Target, an SRPBCC domain-containing protein: MTANATKRITFERTYTAPLEDVWELWTTKDGIESWWGPEGFSVTVHELDLRAGGLMRYAMTATAPDQVAGMKQAGLPLTSEARLTYSEVTPQRRLGYTTVVDFIQGVAPYDVSTLVELHPNGQAVRMVVTSDAMHSEEWTKRASQGLESQLGKLSKRFQR

Starting design, a 64-residue minibinder with three helices: MSKEEALAILLQELKEEKDPGARKEILFEIARVYPPPEEGETPEEYYQRKADMARKILEEFHNR

Predicted structure:
């Protein structure tokens, strides 16, 4: 039995927007760069191989003063690379990807899979994002809050 | 979640947390996110590098 399979993070948002616009925010360089990444960082997409097994390789750069200070104190560069591997690409309907959590002392590396589903309904698109739990309840709560904040940035793209 | 995303979350929690005990728990989590041992680094060297990082982060956020 895997503990990760028993509790997942799920978020649902509905946008009055063209389906292709929502899809492009998840699947194009400009789209991803407009909302991806934690608060206080900017993102640059370096590789985007949009297919099952394909790699998205991107850089995150600390820009907010508190984040810059924290990175420096941890001895980390202000710009660092991250990556994910796509597991499923069904155009304008489903996007699956996996990241590896391998950076926590005392925790064996493990995969976190995320699935994005787009459900068009008239002039609206219902987006459902489901992600694996992390290794502990506390880290799952952090991941949930981070995902909610990140998706809030995506949602703002449709507020004019 | 990347290492950078995890650190960013923890630093924001530390910035917002006022309770000394809770701040210590957040600092312990930051130390656990620290990169794994470098090639050729002994366990003692690794532990010392982690301790030094935690001390510097505490100094940066304790007096601000």
């Amino acid at each position: 039995m895997t503990a990760n399979a028993t509790k997942r993070i799920t978020f649902e948002r509905t946008y009055t927007a063209p389906l292709e616009d929502v899809w492009e925010l998840w699947t194009t360089k400009d789209g991803i760069e407009s909302w991806w990444g934690p608060e206080g960082f900017s993102v640059t997409v370096h590789e985007l191989d949009l297919r099952a097994g394909g790699l998205m390789r991107y850089a995150m750069t600390a820009t907010a003063p508190d984040q810059v200070a924290g990175m420096k104190q941890a001895g980390l560069p202000l710009t660092s690379e991250a990556r994910l591997t796509y597991s499923e690409v069904t155009p304008q309907r489903r996007l699956g990807y996996t990241t590896v959590v391998d950076f926590i002392q005392g925790v064996a590396p493990y995969d976190v899979s995320t699935l994005v589903e787009l459900h068009p309904n008239g002039q609206a698109v219902r987006m459902v994002v489901t992600s694996d739990a992390m290794h502990s309840e506390e880290w799952t709560k952090r991941a949930s809050q981070g995902l909610e904040s990140q998706l809030g940035k995506l949602s703002k793209r449709f507020q004019r | 979640m990347s290492k950078e995303e995890a650190l960013a979350i923890l630093l924001q929690e530390l910035k917002e947390e006022k309770d000394p005990g809770a701040r210590k728990e957040i600092l312990f989590e930051i130390a656990r996110v620290y990169p794994p041992p470098e090639e050729g680094e002994t366990p003692e060297e690794y532990y010392q590098r982690k301790a030094d990082m935690a001390r510097k982060i505490l100094e940066e956020f304790h007096n601000r």

The site on the target combines hydrophobic side chains, including Met60, Phe103 and Trp139, with polar and charged ones such as Asp66, Gln73, Gln105 and Arg142. The binder meets it mainly through its first helix. All structures and outcomes here are computed predictions, and none has been tested in the laboratory. Each design makes substitutions in the best binder so far, called the working design, and is compared with it.

Problem: Lys56, in the binder's third helix, only grazes target Gln73. What does reversing its charge with Lys56Glu do?

Solution: Predicted binding is weaker, so Lys56 stays. The variant has no reliably modelled pose, and so faint an original contact does not explain the loss.

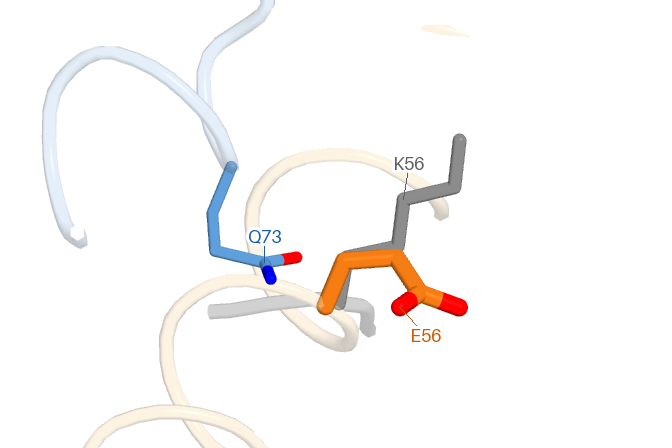
Lys56Glu laid onto the earlier pose near target Gln73, with the old side chain gray, the new one orange and target residues blue. Here and below, any dashes link polar atoms that lie close in one sampled model; only those that persist from model to model count as bonds in the text.

Problem: Binder Met1 rests against target Met134, Trp139 and Ala143, and its backbone hydrogen-bonds to Thr99. Lys15, in the first helix, forms a salt bridge with target Asp66. How do Met1Ile and Lys15His fare together?

Solution: The pair is predicted to be damaging and is dropped. No dependable pose emerges. Losing either methionine's reach or lysine's charge could be responsible.

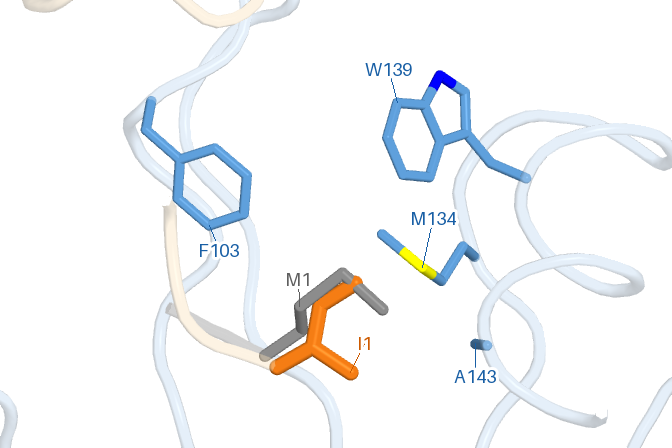
Met1Ile beside target Phe103, Met134, Trp139 and Ala143.

Problem: Arg32, in the second helix, hydrogen-bonds to the backbone of target Gln105 through both its backbone and its side chain. What follows from Arg32Tyr?

Solution: This is a poorer predicted binder, with an uncertain placement, and Arg32 remains. A rigid phenol probably cannot reproduce arginine's side-chain hydrogen bond.

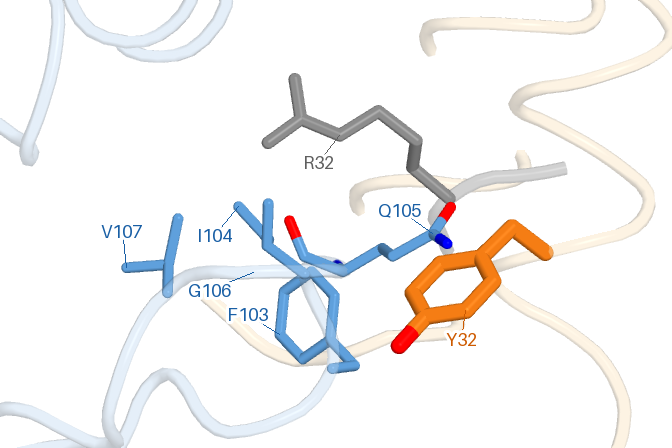
Arg32Tyr with target Phe103 through Val107.

Problem: Glu29, also in the second helix, hydrogen-bonds to target Trp139. How does Glu29Arg compare?

Solution: It is predicted to bind more weakly and is set aside. Its contacts are unresolved, but arginine cannot accept a hydrogen bond from the indole NH as glutamate can, a plausible cause.

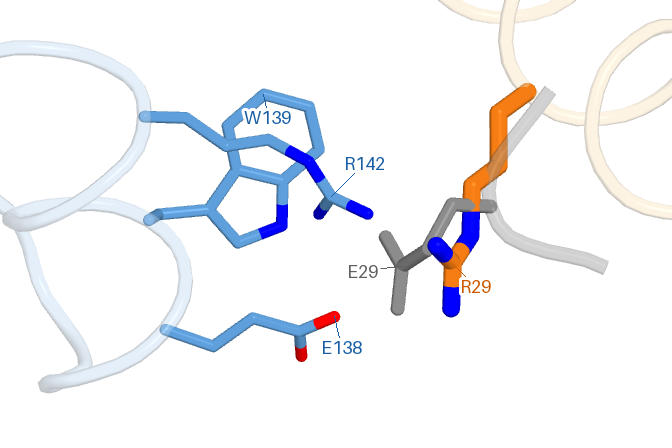
Glu29Arg near target Glu138, Trp139 and Arg142.

Problem: Glu29Leu offers the same partner, target Trp139, a hydrophobic side chain. What is the effect?

Solution: Leucine is predicted to destabilize the complex, so Glu29 is kept. The pose is again unreliable. Neither replacement has a side-chain acceptor, which suggests that the hydrogen bond matters.

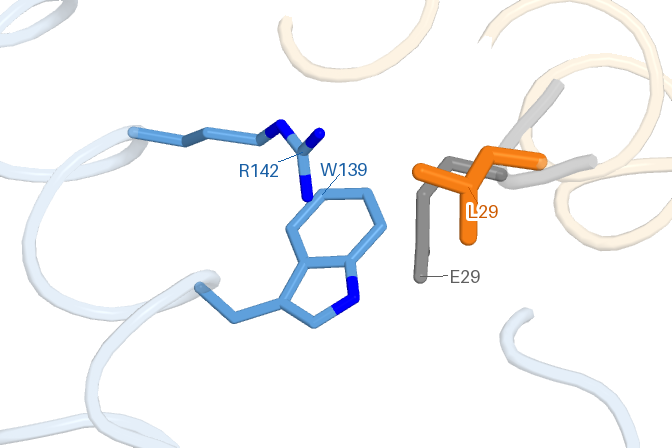
Glu29Leu near target Trp139 and Arg142.

Problem: Glu4, early in the first helix, lies against target Met60 and Ser80 and hydrogen-bonds to the serine. What does Glu4Arg do?

Solution: Predicted binding is stronger, and Glu4Arg enters the working design. Arg4 still touches target Met60 and Ser80, adds Phe41 and Met71, and hydrogen-bonds to the backbone of Pro77. Binder Pro35 also meets target Leu76. Arginine's long chain seems to suit these hydrophobic neighbours while carrying a donor to a backbone carbonyl.

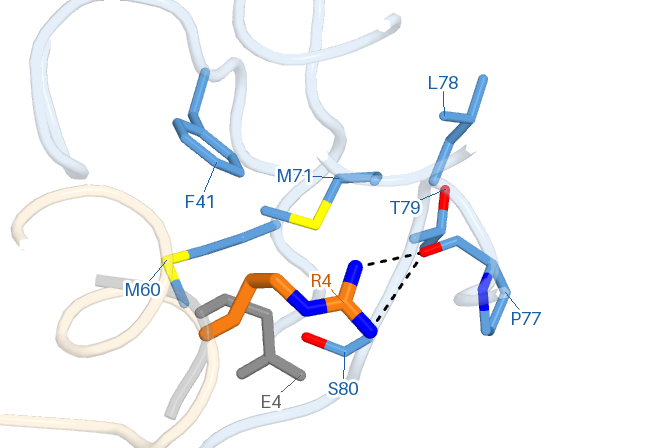
Glu4Arg among target Phe41, Met60, Met71, Pro77 and Ser80.

Problem: Binder Arg32 now touches target Ile104 as well as bonding to Gln105, while binder Val33 sits against target Phe103 and Trp139. What happens with Arg32Gln plus Val33Leu?

Solution: The design is a far poorer predicted binder, and neither substitution is kept. It cannot be placed with confidence, and this result alone cannot divide the blame.

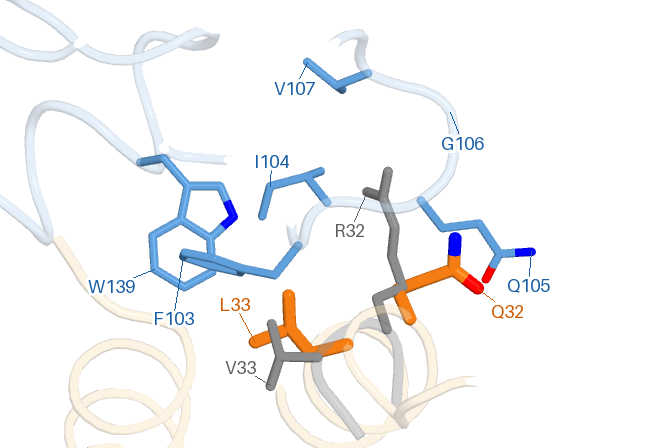
Arg32Gln and Val33Leu with target Phe103 through Val107 and Trp139.

Problem: What does Arg32Gln do alone, at the contact with target Ile104 and Gln105?

Solution: Predicted binding is much weaker, so Arg32 stays. No trustworthy pose results. This substitution is enough to cause a large loss, perhaps because glutamine, though a hydrogen-bond donor, lacks arginine's reach and charge.

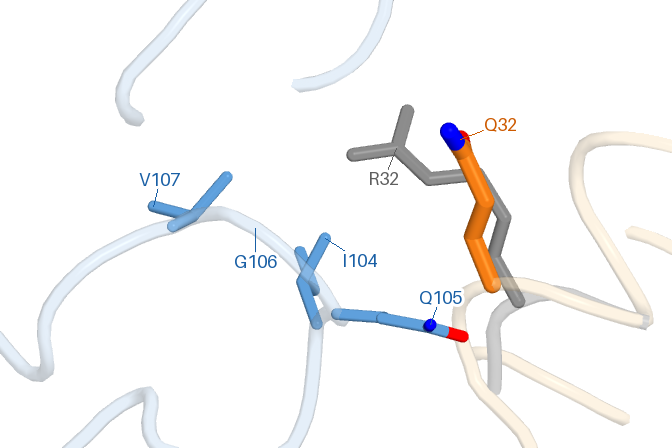
Arg32Gln beside target Ile104, Gln105, Gly106 and Val107.

Problem: And what does Val33Leu do alone, where valine touches target Phe103 and Trp139?

Solution: It is predicted to be damaging, though less so than the pair, and Val33 remains. Leu33 keeps target Phe103 but loses Trp139. Binder Tyr46 gains target Gln105, while binder Pro35 leaves target Leu76. The larger side chain may alter how the binder sits.

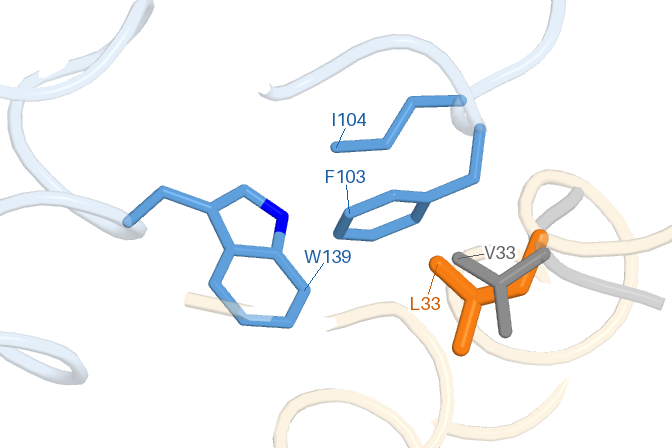
Val33Leu with target Phe103, Ile104 and Trp139.

Problem: Glu13, in the first helix, forms a salt bridge with target Arg142. How does Glu13Leu fare alongside Arg32Gln, at the contact with target Ile104 and Gln105?

Solution: The pair is predicted to destabilize the complex greatly and is discarded. Its pose is uncertain. Since Arg32Gln alone causes a large loss, the salt bridge's worth cannot be judged.

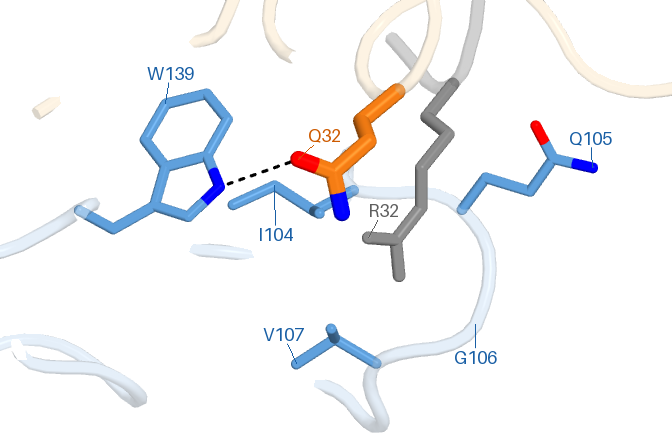
Arg32Gln near target Ile104 through Val107 and Trp139.

Problem: Gln12, in the first helix, brushes target Asp66 and Gln67. What comes of shortening it with Gln12Ala?

Solution: The design is predicted to bind more tightly, and Ala12 joins Arg4 in the working design. Alanine makes only glancing contact with target Gln67, so its contacts do not explain the gain. It may help by favoring the helix or leaving room for a closer approach.

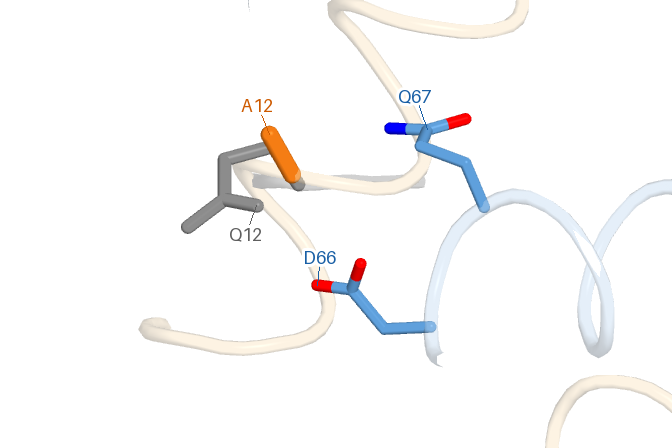
Gln12Ala beside target Asp66 and Gln67.

Problem: With Ala12 in place, binder Val33 rests on target Phe103 alone. How does Val33Leu fare in this setting?

Solution: Predicted binding is weaker, and valine is retained. Leu33 touches target Phe103 and Ile104, and binder Arg4 regains target Met60, but binder Tyr34 loses its packing and hydrogen bond with target Ala74. In both settings leucine costs a nearby binder residue its contact, suggesting that the extra bulk fits poorly.

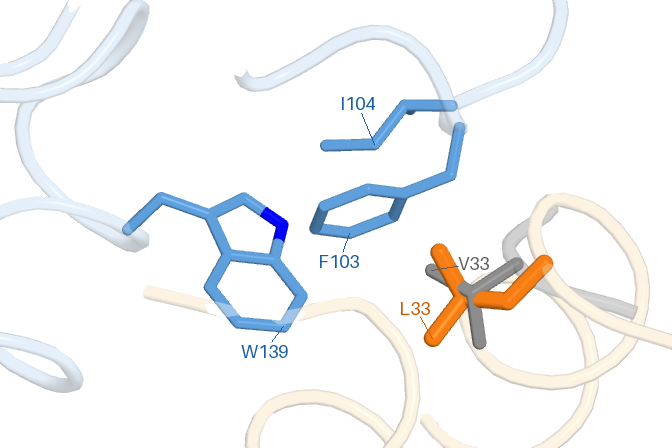
Val33Leu beside target Phe103, Ile104 and Trp139.

Problem: Leu10, midway along the first helix, nestles against target Trp139 and Arg142. What does Leu10Val do?

Solution: It is predicted to be severely damaging, so Leu10 stays. Valine touches the same partners, but binder Ala8 loses its backbone hydrogen bond to target Gln67, and binder Leu11 and Lys15 lose their packing against target Gly70 and Asp66, respectively. A shorter, beta-branched side chain may seat the whole helix less well.

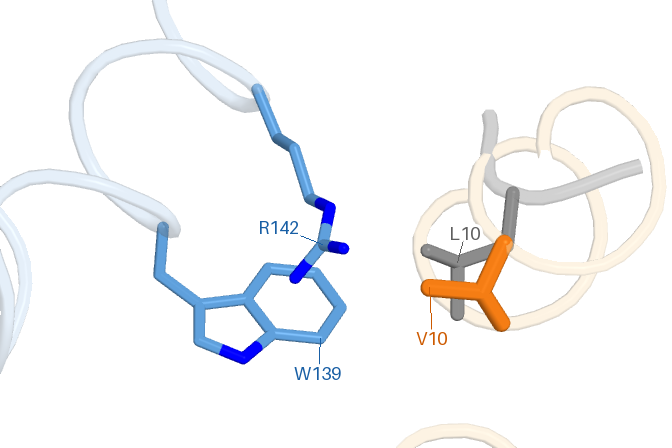
Leu10Val with target Trp139 and Arg142.

Problem: Binder Lys15 lies against target Asp66 and forms a salt bridge with it. What is the effect of Lys15His alone?

Solution: This design is predicted to bind far more weakly and is not adopted. No reliable arrangement is found. Histidine is shorter and mostly neutral, so it probably gives up a salt bridge that supports the current pose.

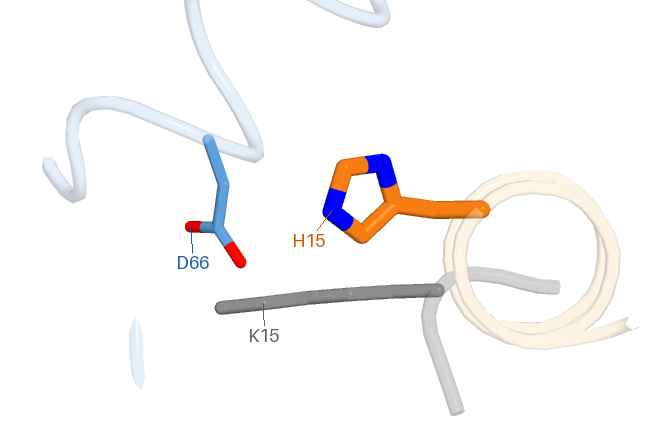
Lys15His beside target Asp66.

Problem: Binder Leu10 contacts target Trp139 and Arg142, and binder Lys56 now leans on target Gln73. What happens with Leu10Ile and Lys56Gln?

Solution: Predicted binding is much weaker, and both are dropped. The contacts cannot be read with confidence. Isoleucine is beta-branched like valine, which may matter, but either substitution could cause the loss.

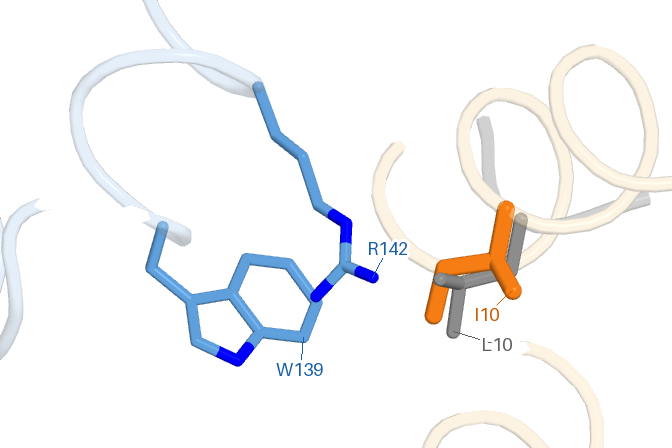
Leu10Ile with target Trp139 and Arg142.

Problem: Ile57, in the third helix, touches target Gln73. How does the more polar Ile57His compare?

Solution: It makes a poorer predicted binder, so Ile57 remains. His57 finds no lasting partner, binder Tyr34 loses its hydrogen bond to target Ala74, and binder Glu60 leaves target Gln73. Isoleucine's nonpolar packing may hold this edge of the interface together.

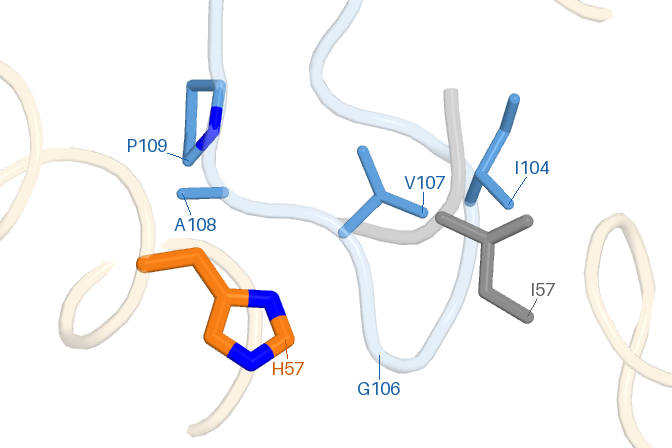
Ile57His, with the old binder laid onto the new pose, and target Ile104, Gly106, Val107, Ala108 and Pro109.

Problem: Binder Arg4 contacts target Phe41, Met71 and Ser80 and hydrogen-bonds to the backbone of Pro77. What does Arg4Lys, which keeps the charge, do?

Solution: Lysine is predicted to bind more weakly, and Arg4 stays. Lys4 keeps these contacts except for target Ser80. Binder Leu7 trades target Met71 for Leu76, and binder Leu11 picks up Met71, but the backbones of binder Met1 and Ala8 lose their hydrogen bonds to target Thr99 and Gln67. Arginine's length and shape appear to matter beyond its charge.

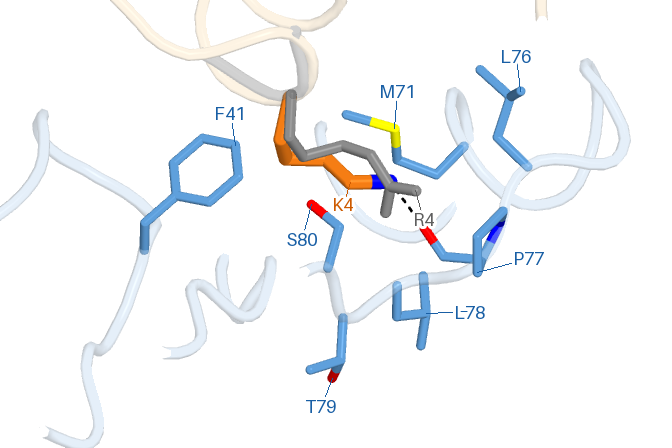
Arg4Lys among target Phe41, Met71, Leu76, Pro77 and Ser80.

Problem: Binder Lys15 pairs with target Asp66, while Glu60, in the third helix, lies against target Ala69 and Gln73. How do Lys15His and Glu60Ala fare together?

Solution: The combination is predicted to be advantageous and becomes the working design. The pose shifts. Ala60 fits against target Gly70, Gln73 and Ala74, while His15 only skims target Glu39, Ala64 and Gln67. Binder Met1 leaves target Trp139 and Ala143, meets Val101, and forms backbone-to-backbone hydrogen bonds with Val100 and Asp102. Binder Arg4 loses target Met71.

Lys15His alone is predicted to be very damaging in the same background, so Glu60Ala makes the difference, perhaps by allowing a close fit that no longer needs the salt bridge. Glu60Ala is not tested alone, so whether histidine contributes is unknown.

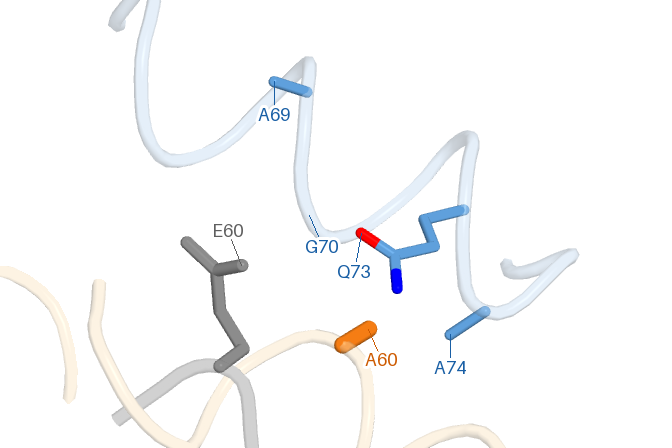
Glu60Ala beside target Ala69, Gly70, Gln73 and Ala74.

The best design of the series carries Glu4Arg, Gln12Ala, Lys15His and Glu60Ala. It is a far better predicted binder than the start, and its interface is modelled with confidence.

Its sequence: MSKREALAILLAELHEEKDPGARKEILFEIARVYPPPEEGETPEEYYQRKADMARKILEAFHNR

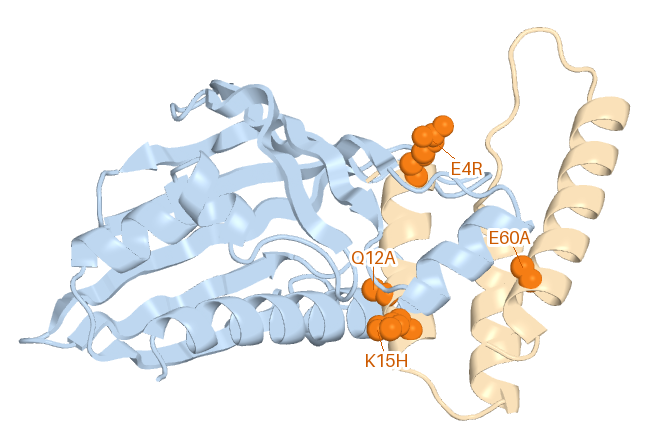
The whole final complex, with the target pale blue, the binder pale orange and side chains that differ from the start as orange spheres.

Against this target, the predictions favor a binder whose first helix carries most of the interface. Position 4 prefers arginine to glutamate or lysine, and in the final pose it reaches the backbone of target Thr79. Position 10 prefers leucine to valine against target Trp139 and Arg142, and position 12 prefers alanine to glutamine, ending beside target Pro38 and Glu39. Binder Leu7, Ala8 and Leu11 add hydrophobic packing, binder Met1 pairs with the target backbone, and binder Glu13 bridges to target Arg142, although none of these is tested alone.

In the second helix, the predictions favor an acceptor, Glu29, for target Trp139 and a compact Val33 against target Phe103. Arginine is preferred at position 32, although its contact with target Gln105 is absent from the final pose. In the third helix they favor Lys56, a nonpolar Ile57 and, at least alongside His15, a small Ala60 facing target Gly70 and Ala74.

The changes to avoid, by these predictions, are beta-branching at binder position 10, removing the acceptor at 29, replacing Arg32 with glutamine or tyrosine, enlarging Val33, and giving up the Lys15 salt bridge without a compensating change. Even conservative substitutions can be costly here, and a residue's value depends on the rest of the design.